Interviewer: The site mixes greasy side chains with charges of both signs: leucines and a tryptophan lie among lysines, glutamates and an aspartate on a mostly helical surface. How does a nanobody cover the first kind while accommodating the second? The target is a Fic family protein from Prevotella.

Its sequence is: MMPTSNHQQKEVLTALLTGERHIQKLMNVCGYKDRDSFRKSVLNVMIEKEWVTMTLPDKPKSKSQRYVITEKDKKEI

The starting nanobody is: QVQLQESGGGLVQPGGSLRLSCAASGLTSSNYIMSWYRQAPGKERELVATTAGSGGTAQYADSVKGRFTISRDNAKNTVSLQMNSLKPEDTAVYYCNLLVLGRTAQDWYWGQGTQVTVSS

This is the structural model for those sequences.
Amino acid sequence: MMPTSNHQQKEVLTALLTGERHIQKLMNVCGYKDRDSFRKSVLNVMIEKEWVTMTLPDKPKSKSQRYVITEKDKKEI
Amino acid sequence: QVQLQESGGGLVQPGGSLRLSCAASGLTSSNYIMSWYRQAPGKERELVATTAGSGGTAQYADSVKGRFTISRDNAKNTVSLQMNSLKPEDTAVYYCNLLVLGRTAQDWYWGQGTQVTVSS
């Protein structure tokens, strides 16, 4: 598994700060054309780190699947 | 210690402009995202604009698209928000936010806020 670059991590999270996103939007901000490669190299790594969460974890192949920033580490002032 | 210093708030008439600025200090990493949030009286804090960095993608709340522009100066670790065509609905305390990405954790830092008031 290739490591996710700092730029890609930041682009994904920046997109998710404004709301949930479909995988295609995340691919676009990272400059990926191949969905399978994006899942393996970027998305699944960030999900494993618990930085990104699926909205439909029981339906991973759903066309309705969306991704959100994981809020468990967010601190309120 | 990470510290955030906002500036640039004030009173402005509808249709006017303001430019907010926020400088981050105490950073030990370049792996961070800077954002602006706002909170109006009686409302929840909401994201206004965010940027991954100089040359990176910027994202905006729908309510401010086309009127606000976020920009970042990596040399000074400073983020700015140019606010044009201001409306009374933009009245809020604006907070600078820093999200630092670690290897296994995310750390969120907040400024103390700067007041923006849009009123005749």

Designer: The structures are computed, and every statement about binding is a prediction from a modelled interface, with nothing measured. Numbering runs sequentially along each chain, without an antibody scheme. At the start, binder Ile33 and Leu101 lie against target Lys10 and Leu13, while binder Leu47, Thr50 and Trp108 gather around target Leu17.

Interviewer: What does T50L, in the binder's CDR2, do?

Designer: Computed binding goes down sharply. Thr50 rests against target Thr14 and Leu17, but with leucine the variant has no reliably modelled pose. The longer side chain may not fit there, though there are no new contacts to check that against.

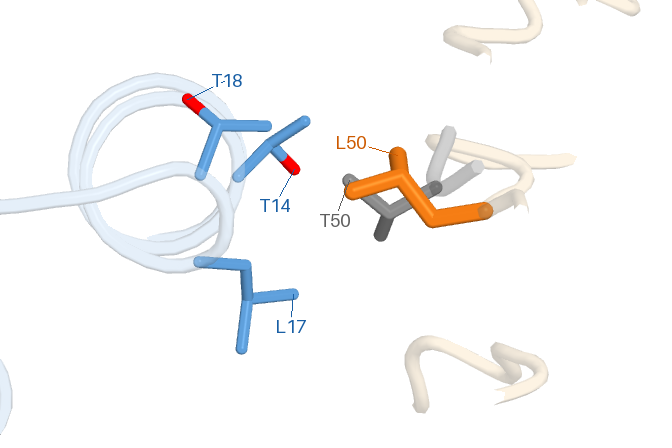
T50L is shown with the old side chain gray, the new one orange, and target Thr14, Leu17 and Thr18 blue. Dashes in these pictures mark polar contacts in a single prediction; a bond that most other predictions lack is treated as absent in the text.

Interviewer: And N31P, in CDR1?

Designer: That variant is a poorer predicted binder. Asn31 leans on target Asn6, whereas the proline version cannot be placed with confidence. Proline removes the side-chain amide and restricts the backbone, and either could matter.

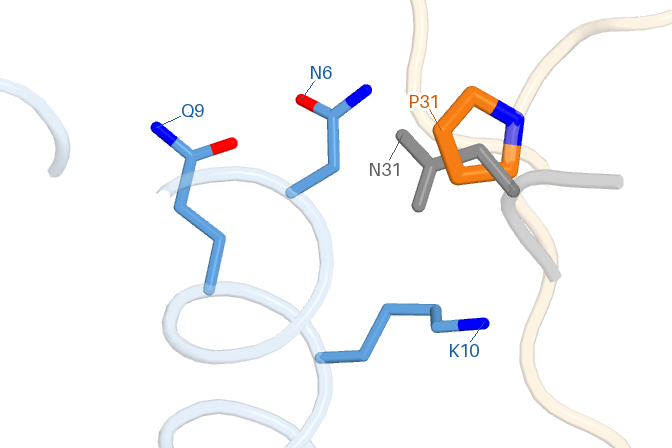
N31P is shown with target Asn6, Gln9 and Lys10.

Interviewer: What about its neighbour, Y32S?

Designer: Predicted binding is about the same, so the starting sequence remains the working design. Tyrosine and serine both just graze target Lys10, suggesting that the ring adds little. Binder Arg72 is no longer near that lysine's like charge, with no evident benefit.

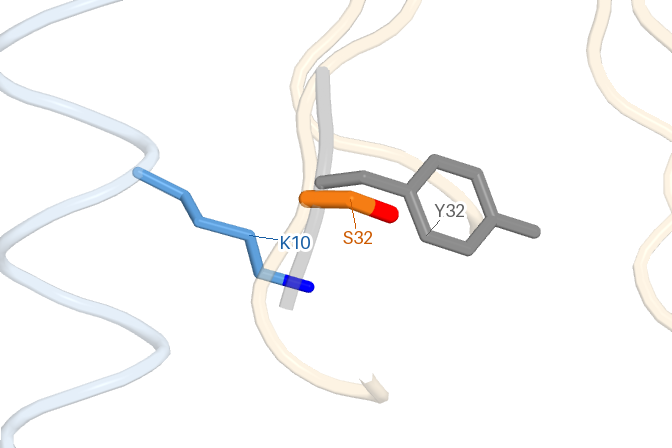
Y32S is shown with target Lys10.

Interviewer: Over in CDR3, how does A105R fare?

Designer: The modelled interaction gets stronger, and this becomes the working design. Alanine only brushes target Trp51, while arginine reaches target Asp73 and forms a salt bridge. Binder Arg45 also comes against target Ile77. A long, positive side chain plausibly suits this acidic part of the site.

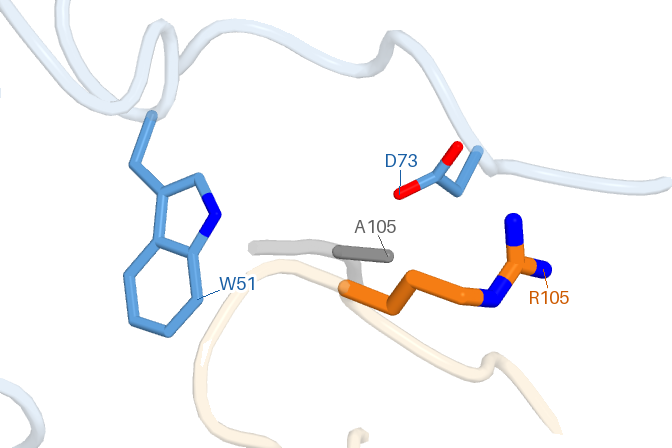
A105R is shown with target Trp51 and Asp73.

Interviewer: What happens with S54D, which adds an acid to CDR2?

Designer: Computed binding hardly moves, and the swap is not kept. Serine has no steady partner. Aspartate hydrogen bonds to target His7 and forms a salt bridge with target Lys10, but it also sits near the target's negative Glu11, which loses its hydrogen bonds to binder Thr57. The gains and losses appear to cancel.

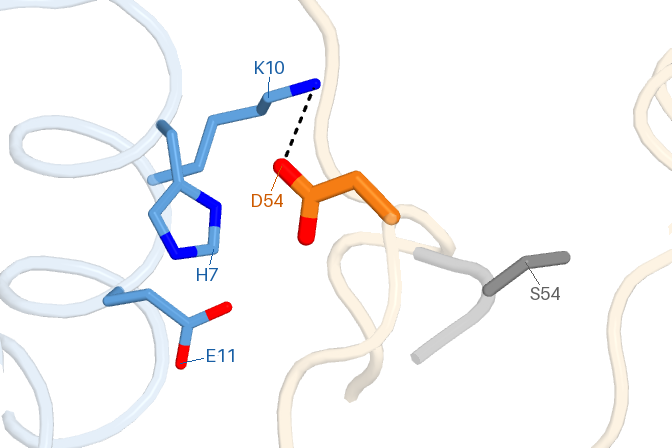
S54D is shown with target His7, Lys10 and Glu11.

Interviewer: And L101P, in CDR3?

Designer: It is predicted to destabilize the complex greatly. Leu101 spans target Gln9, Lys10, Leu13 and Trp51, and proline keeps only Leu13 and Trp51. The hydrogen bond from binder Asn31 to target Asn6, present in the working design, goes too. Shorter reach and a constrained backbone probably both contribute.

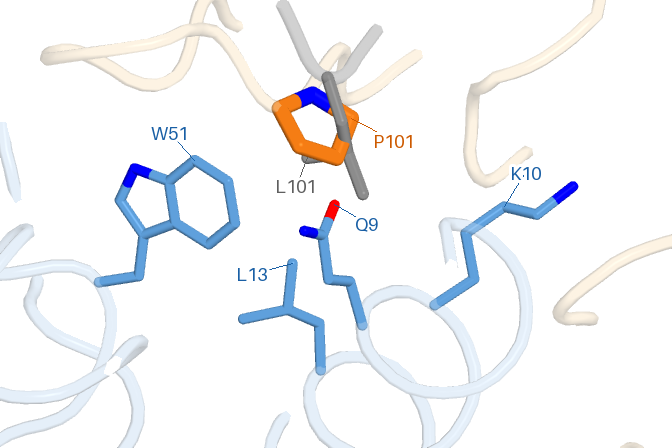
L101P is shown with target Gln9, Lys10, Leu13 and Trp51.

Interviewer: What comes of G53S, in CDR2?

Designer: The modelled interaction gets weaker. Neither residue makes a lasting contact with the target, so the local contacts don't explain it. Binder Arg105 loses its salt bridge, but that is in another loop. Perhaps CDR2 needs a backbone shape that glycine adopts more easily.

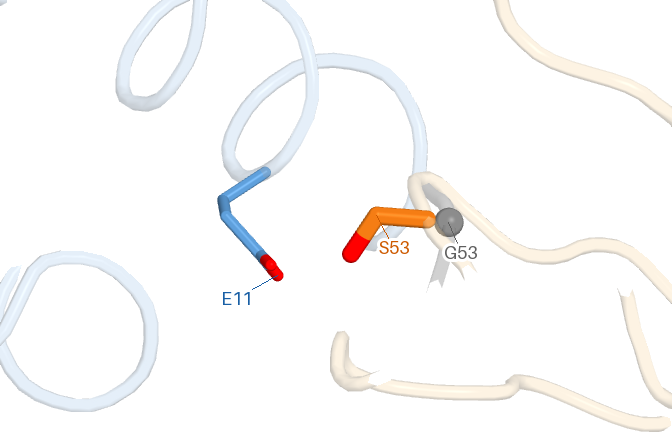
G53S is shown with target Glu11.

Interviewer: Suppose the new CDR3 arginine becomes leucine, R105L?

Designer: Computed binding goes down a long way. The salt bridge to target Asp73 disappears, and leucine merely skims target Trp51, Lys72 and Asp73. A backbone hydrogen bond between binder Arg103 and target Lys49 is also lost. Like alanine, leucine seems to find little to settle against here.

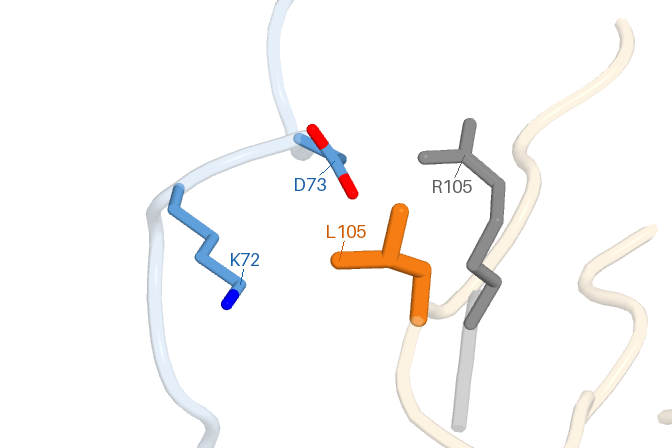
R105L is shown with target Lys72 and Asp73.

Interviewer: How about S30D, in CDR1?

Designer: Predicted binding is essentially unchanged, and serine stays. Either residue makes only glancing contact with target Lys10, so the added charge finds no firm partner. The salt bridge from binder Arg105 is absent here too, which cautions against treating that bridge as the arginine's whole contribution.

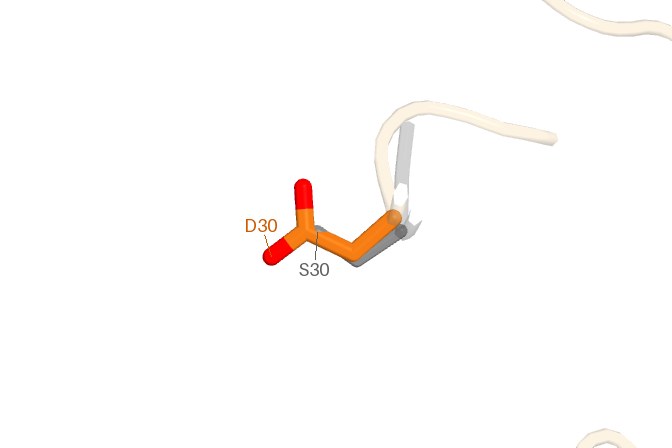
S30D is shown with no target residue close enough to be drawn.

Interviewer: Back in CDR3, what does L101V give?

Designer: A poorer predicted binder. Like proline, valine holds target Leu13 and Trp51 but misses Gln9 and Lys10. Elsewhere some packing is gained, while binder Asn31 loses its hydrogen bond and Arg105 its salt bridge. Together, the two swaps suggest that this position needs leucine's length as well as its hydrophobicity.

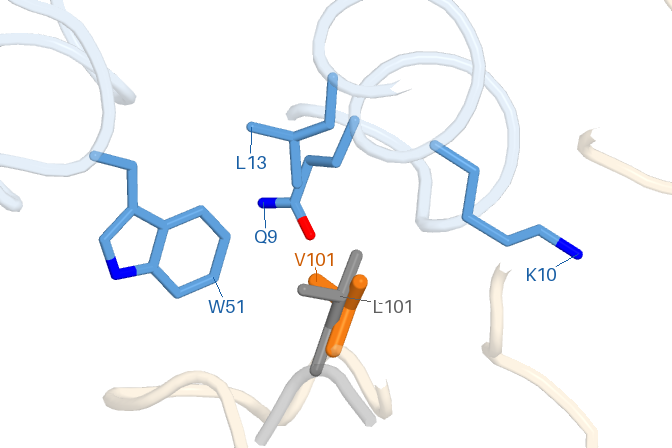
L101V is shown with target Gln9, Lys10, Leu13 and Trp51.

Interviewer: And N31Q, which lengthens the CDR1 amide by one carbon?

Designer: The modelled interaction gets much weaker. Glutamine still touches target Asn6 but lacks asparagine's hydrogen bond to it, and binder Leu101 comes away from target Gln9 and Lys10. Given the proline result as well, asparagine's particular size and shape seem to suit this spot.

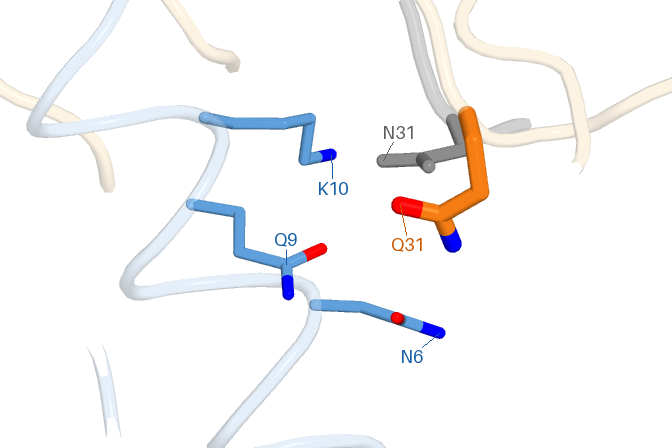
N31Q is shown with target Asn6, Gln9 and Lys10.

Interviewer: What does Q106L do in CDR3?

Designer: It is predicted to stabilize the complex, and it joins A105R in the working design. Glutamine lies against target Trp51 alone, while leucine also reaches target Leu13 and Asp73. Binder Trp108 gains a hydrogen bond to that aspartate, and binder Tyr37 replaces Arg45 against target Ile77. Fuller coverage of the greasy patch, with these rearrangements, apparently outweighs losing the binder's Asn31 hydrogen bond and Arg105 salt bridge.

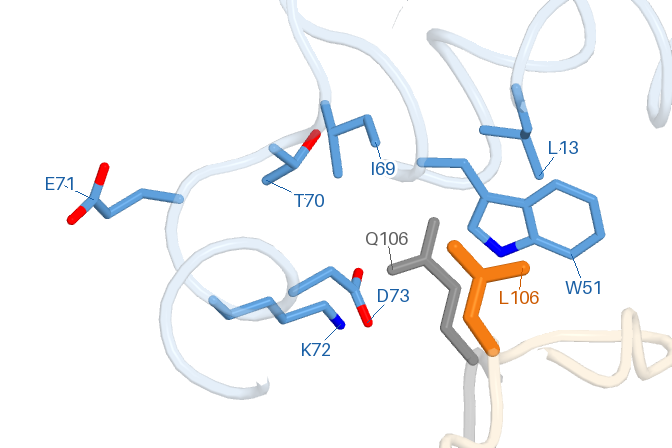
Q106L is shown with nearby target residues, including Leu13, Trp51 and Asp73.

Interviewer: How does A52V, in CDR2, compare with that?

Designer: Computed binding goes down. Valine meets target Lys10 just as alanine does, without finding another partner. Binder Trp108 picks up target Ile69, but binder Gln59 leaves target Ala15 and binder Tyr37 leaves target Ile77. The extra bulk may nudge the surfaces out of alignment.

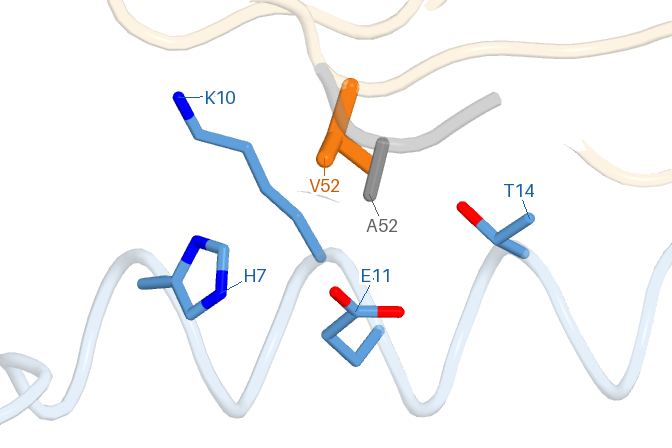
A52V is shown with target His7, Lys10, Glu11 and Thr14.

Interviewer: What about an aromatic ring in CDR1, I33F?

Designer: That is a far poorer predicted binder. Phenylalanine keeps isoleucine's contacts with target Lys10 and Leu13 and adds Thr14 and Leu17, but the pose shifts and binder Thr50 loses target Thr14. The ring probably crowds the interface, so touching more residues need not mean fitting better.

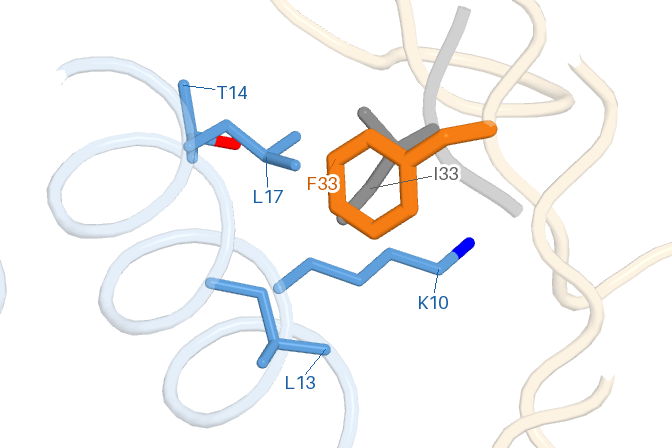
I33F is shown with target Lys10, Leu13, Thr14 and Leu17.

Interviewer: And G102S, in CDR3?

Designer: The modelled interaction weakens. Glycine lightly brushes target Lys49 and Trp51, and serine only Trp51. Despite some new packing elsewhere, binder Thr104 loses its backbone hydrogen bond with that tryptophan, and binder Leu106 leaves target Asp73. Glycine may help the loop position those neighbours.

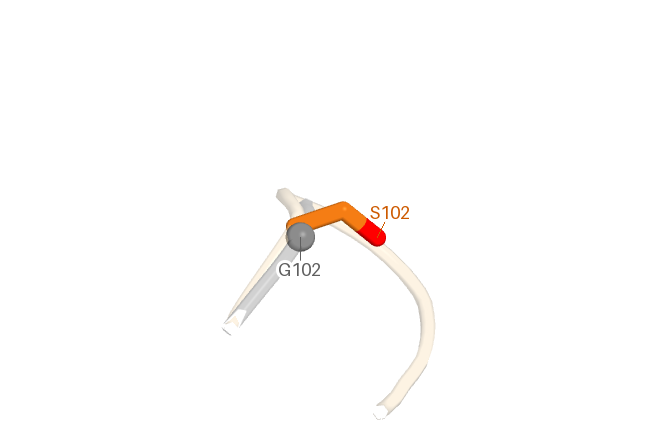
G102S is shown with no target residue near enough to be drawn.

Interviewer: What is the result of Y32H, in CDR1?

Designer: Computed binding stays level, and the swap is not carried forward. Histidine, like tyrosine, scarcely reaches target Lys10. That lysine gains a backbone hydrogen bond with binder Ser30 and is no longer close to binder Arg72, yet neither change shows in the outcome.

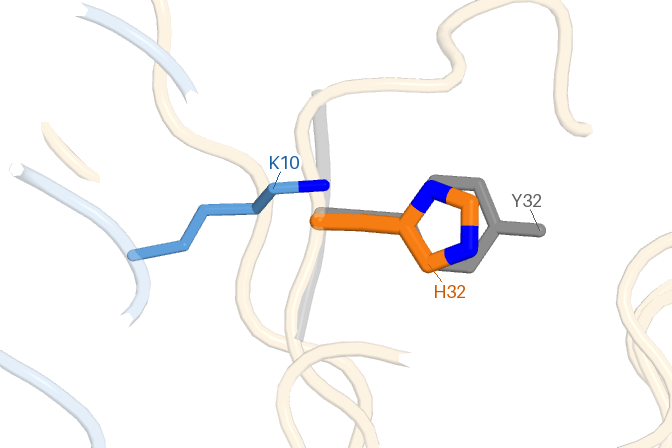
Y32H is shown with target Lys10.

Interviewer: And Y32F at the same position?

Designer: There is no real change in predicted binding, so tyrosine stays. Removing the hydroxyl leaves the same faint contact with target Lys10. Since serine, histidine and phenylalanine all behave like tyrosine, this side chain seems peripheral to the interface.

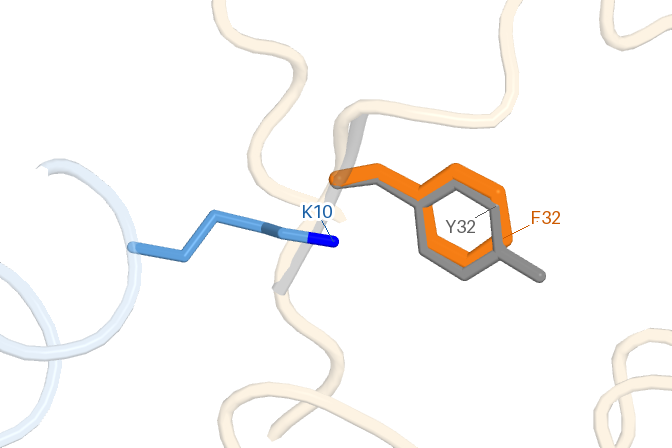
Y32F is shown with target Lys10.

Interviewer: What does I33Q do next door?

Designer: It is predicted to destabilize the complex severely. Glutamine hydrogen bonds to target Thr14 but gives up isoleucine's packing against target Lys10 and Leu13. Binder Leu47 and Thr50 also lose target Thr18 and Thr14, respectively. Alongside phenylalanine, this suggests that the position needs a side chain both nonpolar and moderate in size.

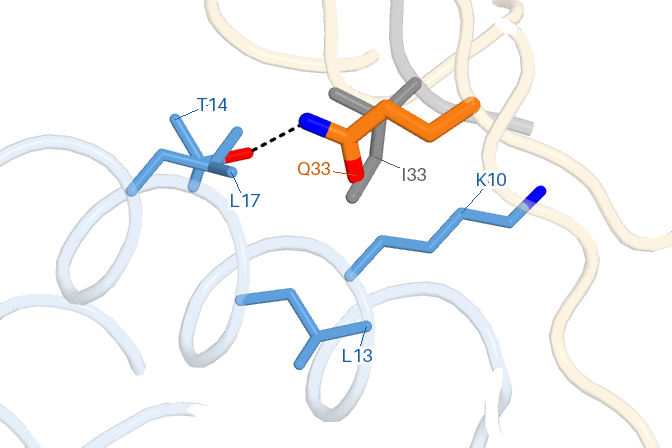
I33Q is shown with target Lys10, Leu13, Thr14 and Leu17.

Interviewer: Which design comes out best overall?

Designer: A105R/Q106L, a far better predicted binder than the start, with a confidently modelled interface.

Its sequence is: QVQLQESGGGLVQPGGSLRLSCAASGLTSSNYIMSWYRQAPGKERELVATTAGSGGTAQYADSVKGRFTISRDNAKNTVSLQMNSLKPEDTAVYYCNLLVLGRTRLDWYWGQGTQVTVSS

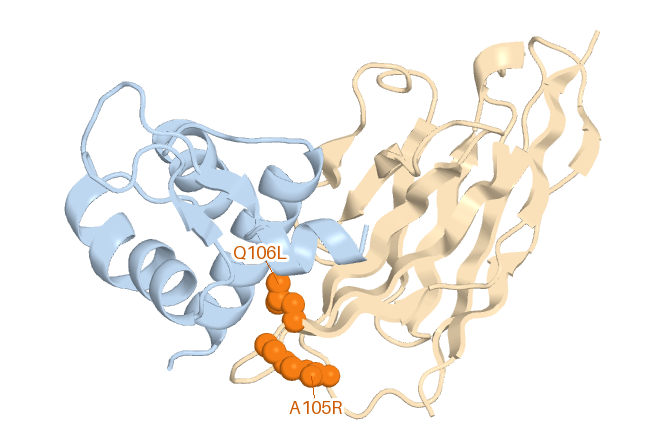
The whole final complex is shown with the target pale blue, the binder pale orange and the A105R/Q106L side chains as orange spheres.

Interviewer: So what does this target want from a binder?

Designer: The predictions favor closely fitted aliphatic side chains around target Leu13. Binder Ile33 and Leu101 cover it along with target Lys10, and binder Leu101 and Leu106 extend that cover to target Trp51. Binder Leu47, Thr50 and Trp108 surround target Leu17.

Around that core, they favor binder Asn31 beside target Asn6, and the best model has hydrogen bonds from binder Thr57 to target Glu11 and from binder Trp108 to target Asp73. Arginine is preferred to alanine or leucine at binder position 105, although its salt bridge does not persist in the final model.

On the binder, the predictions argue against extra bulk at 33, 50 and 52, a polar amide at 33, shorter side chains at 101, proline or glutamine at 31, and serine in place of Gly53 or Gly102. The swaps at 30, 32 and 54 make little difference, and a new polar contact seems to offer little when it displaces an existing one.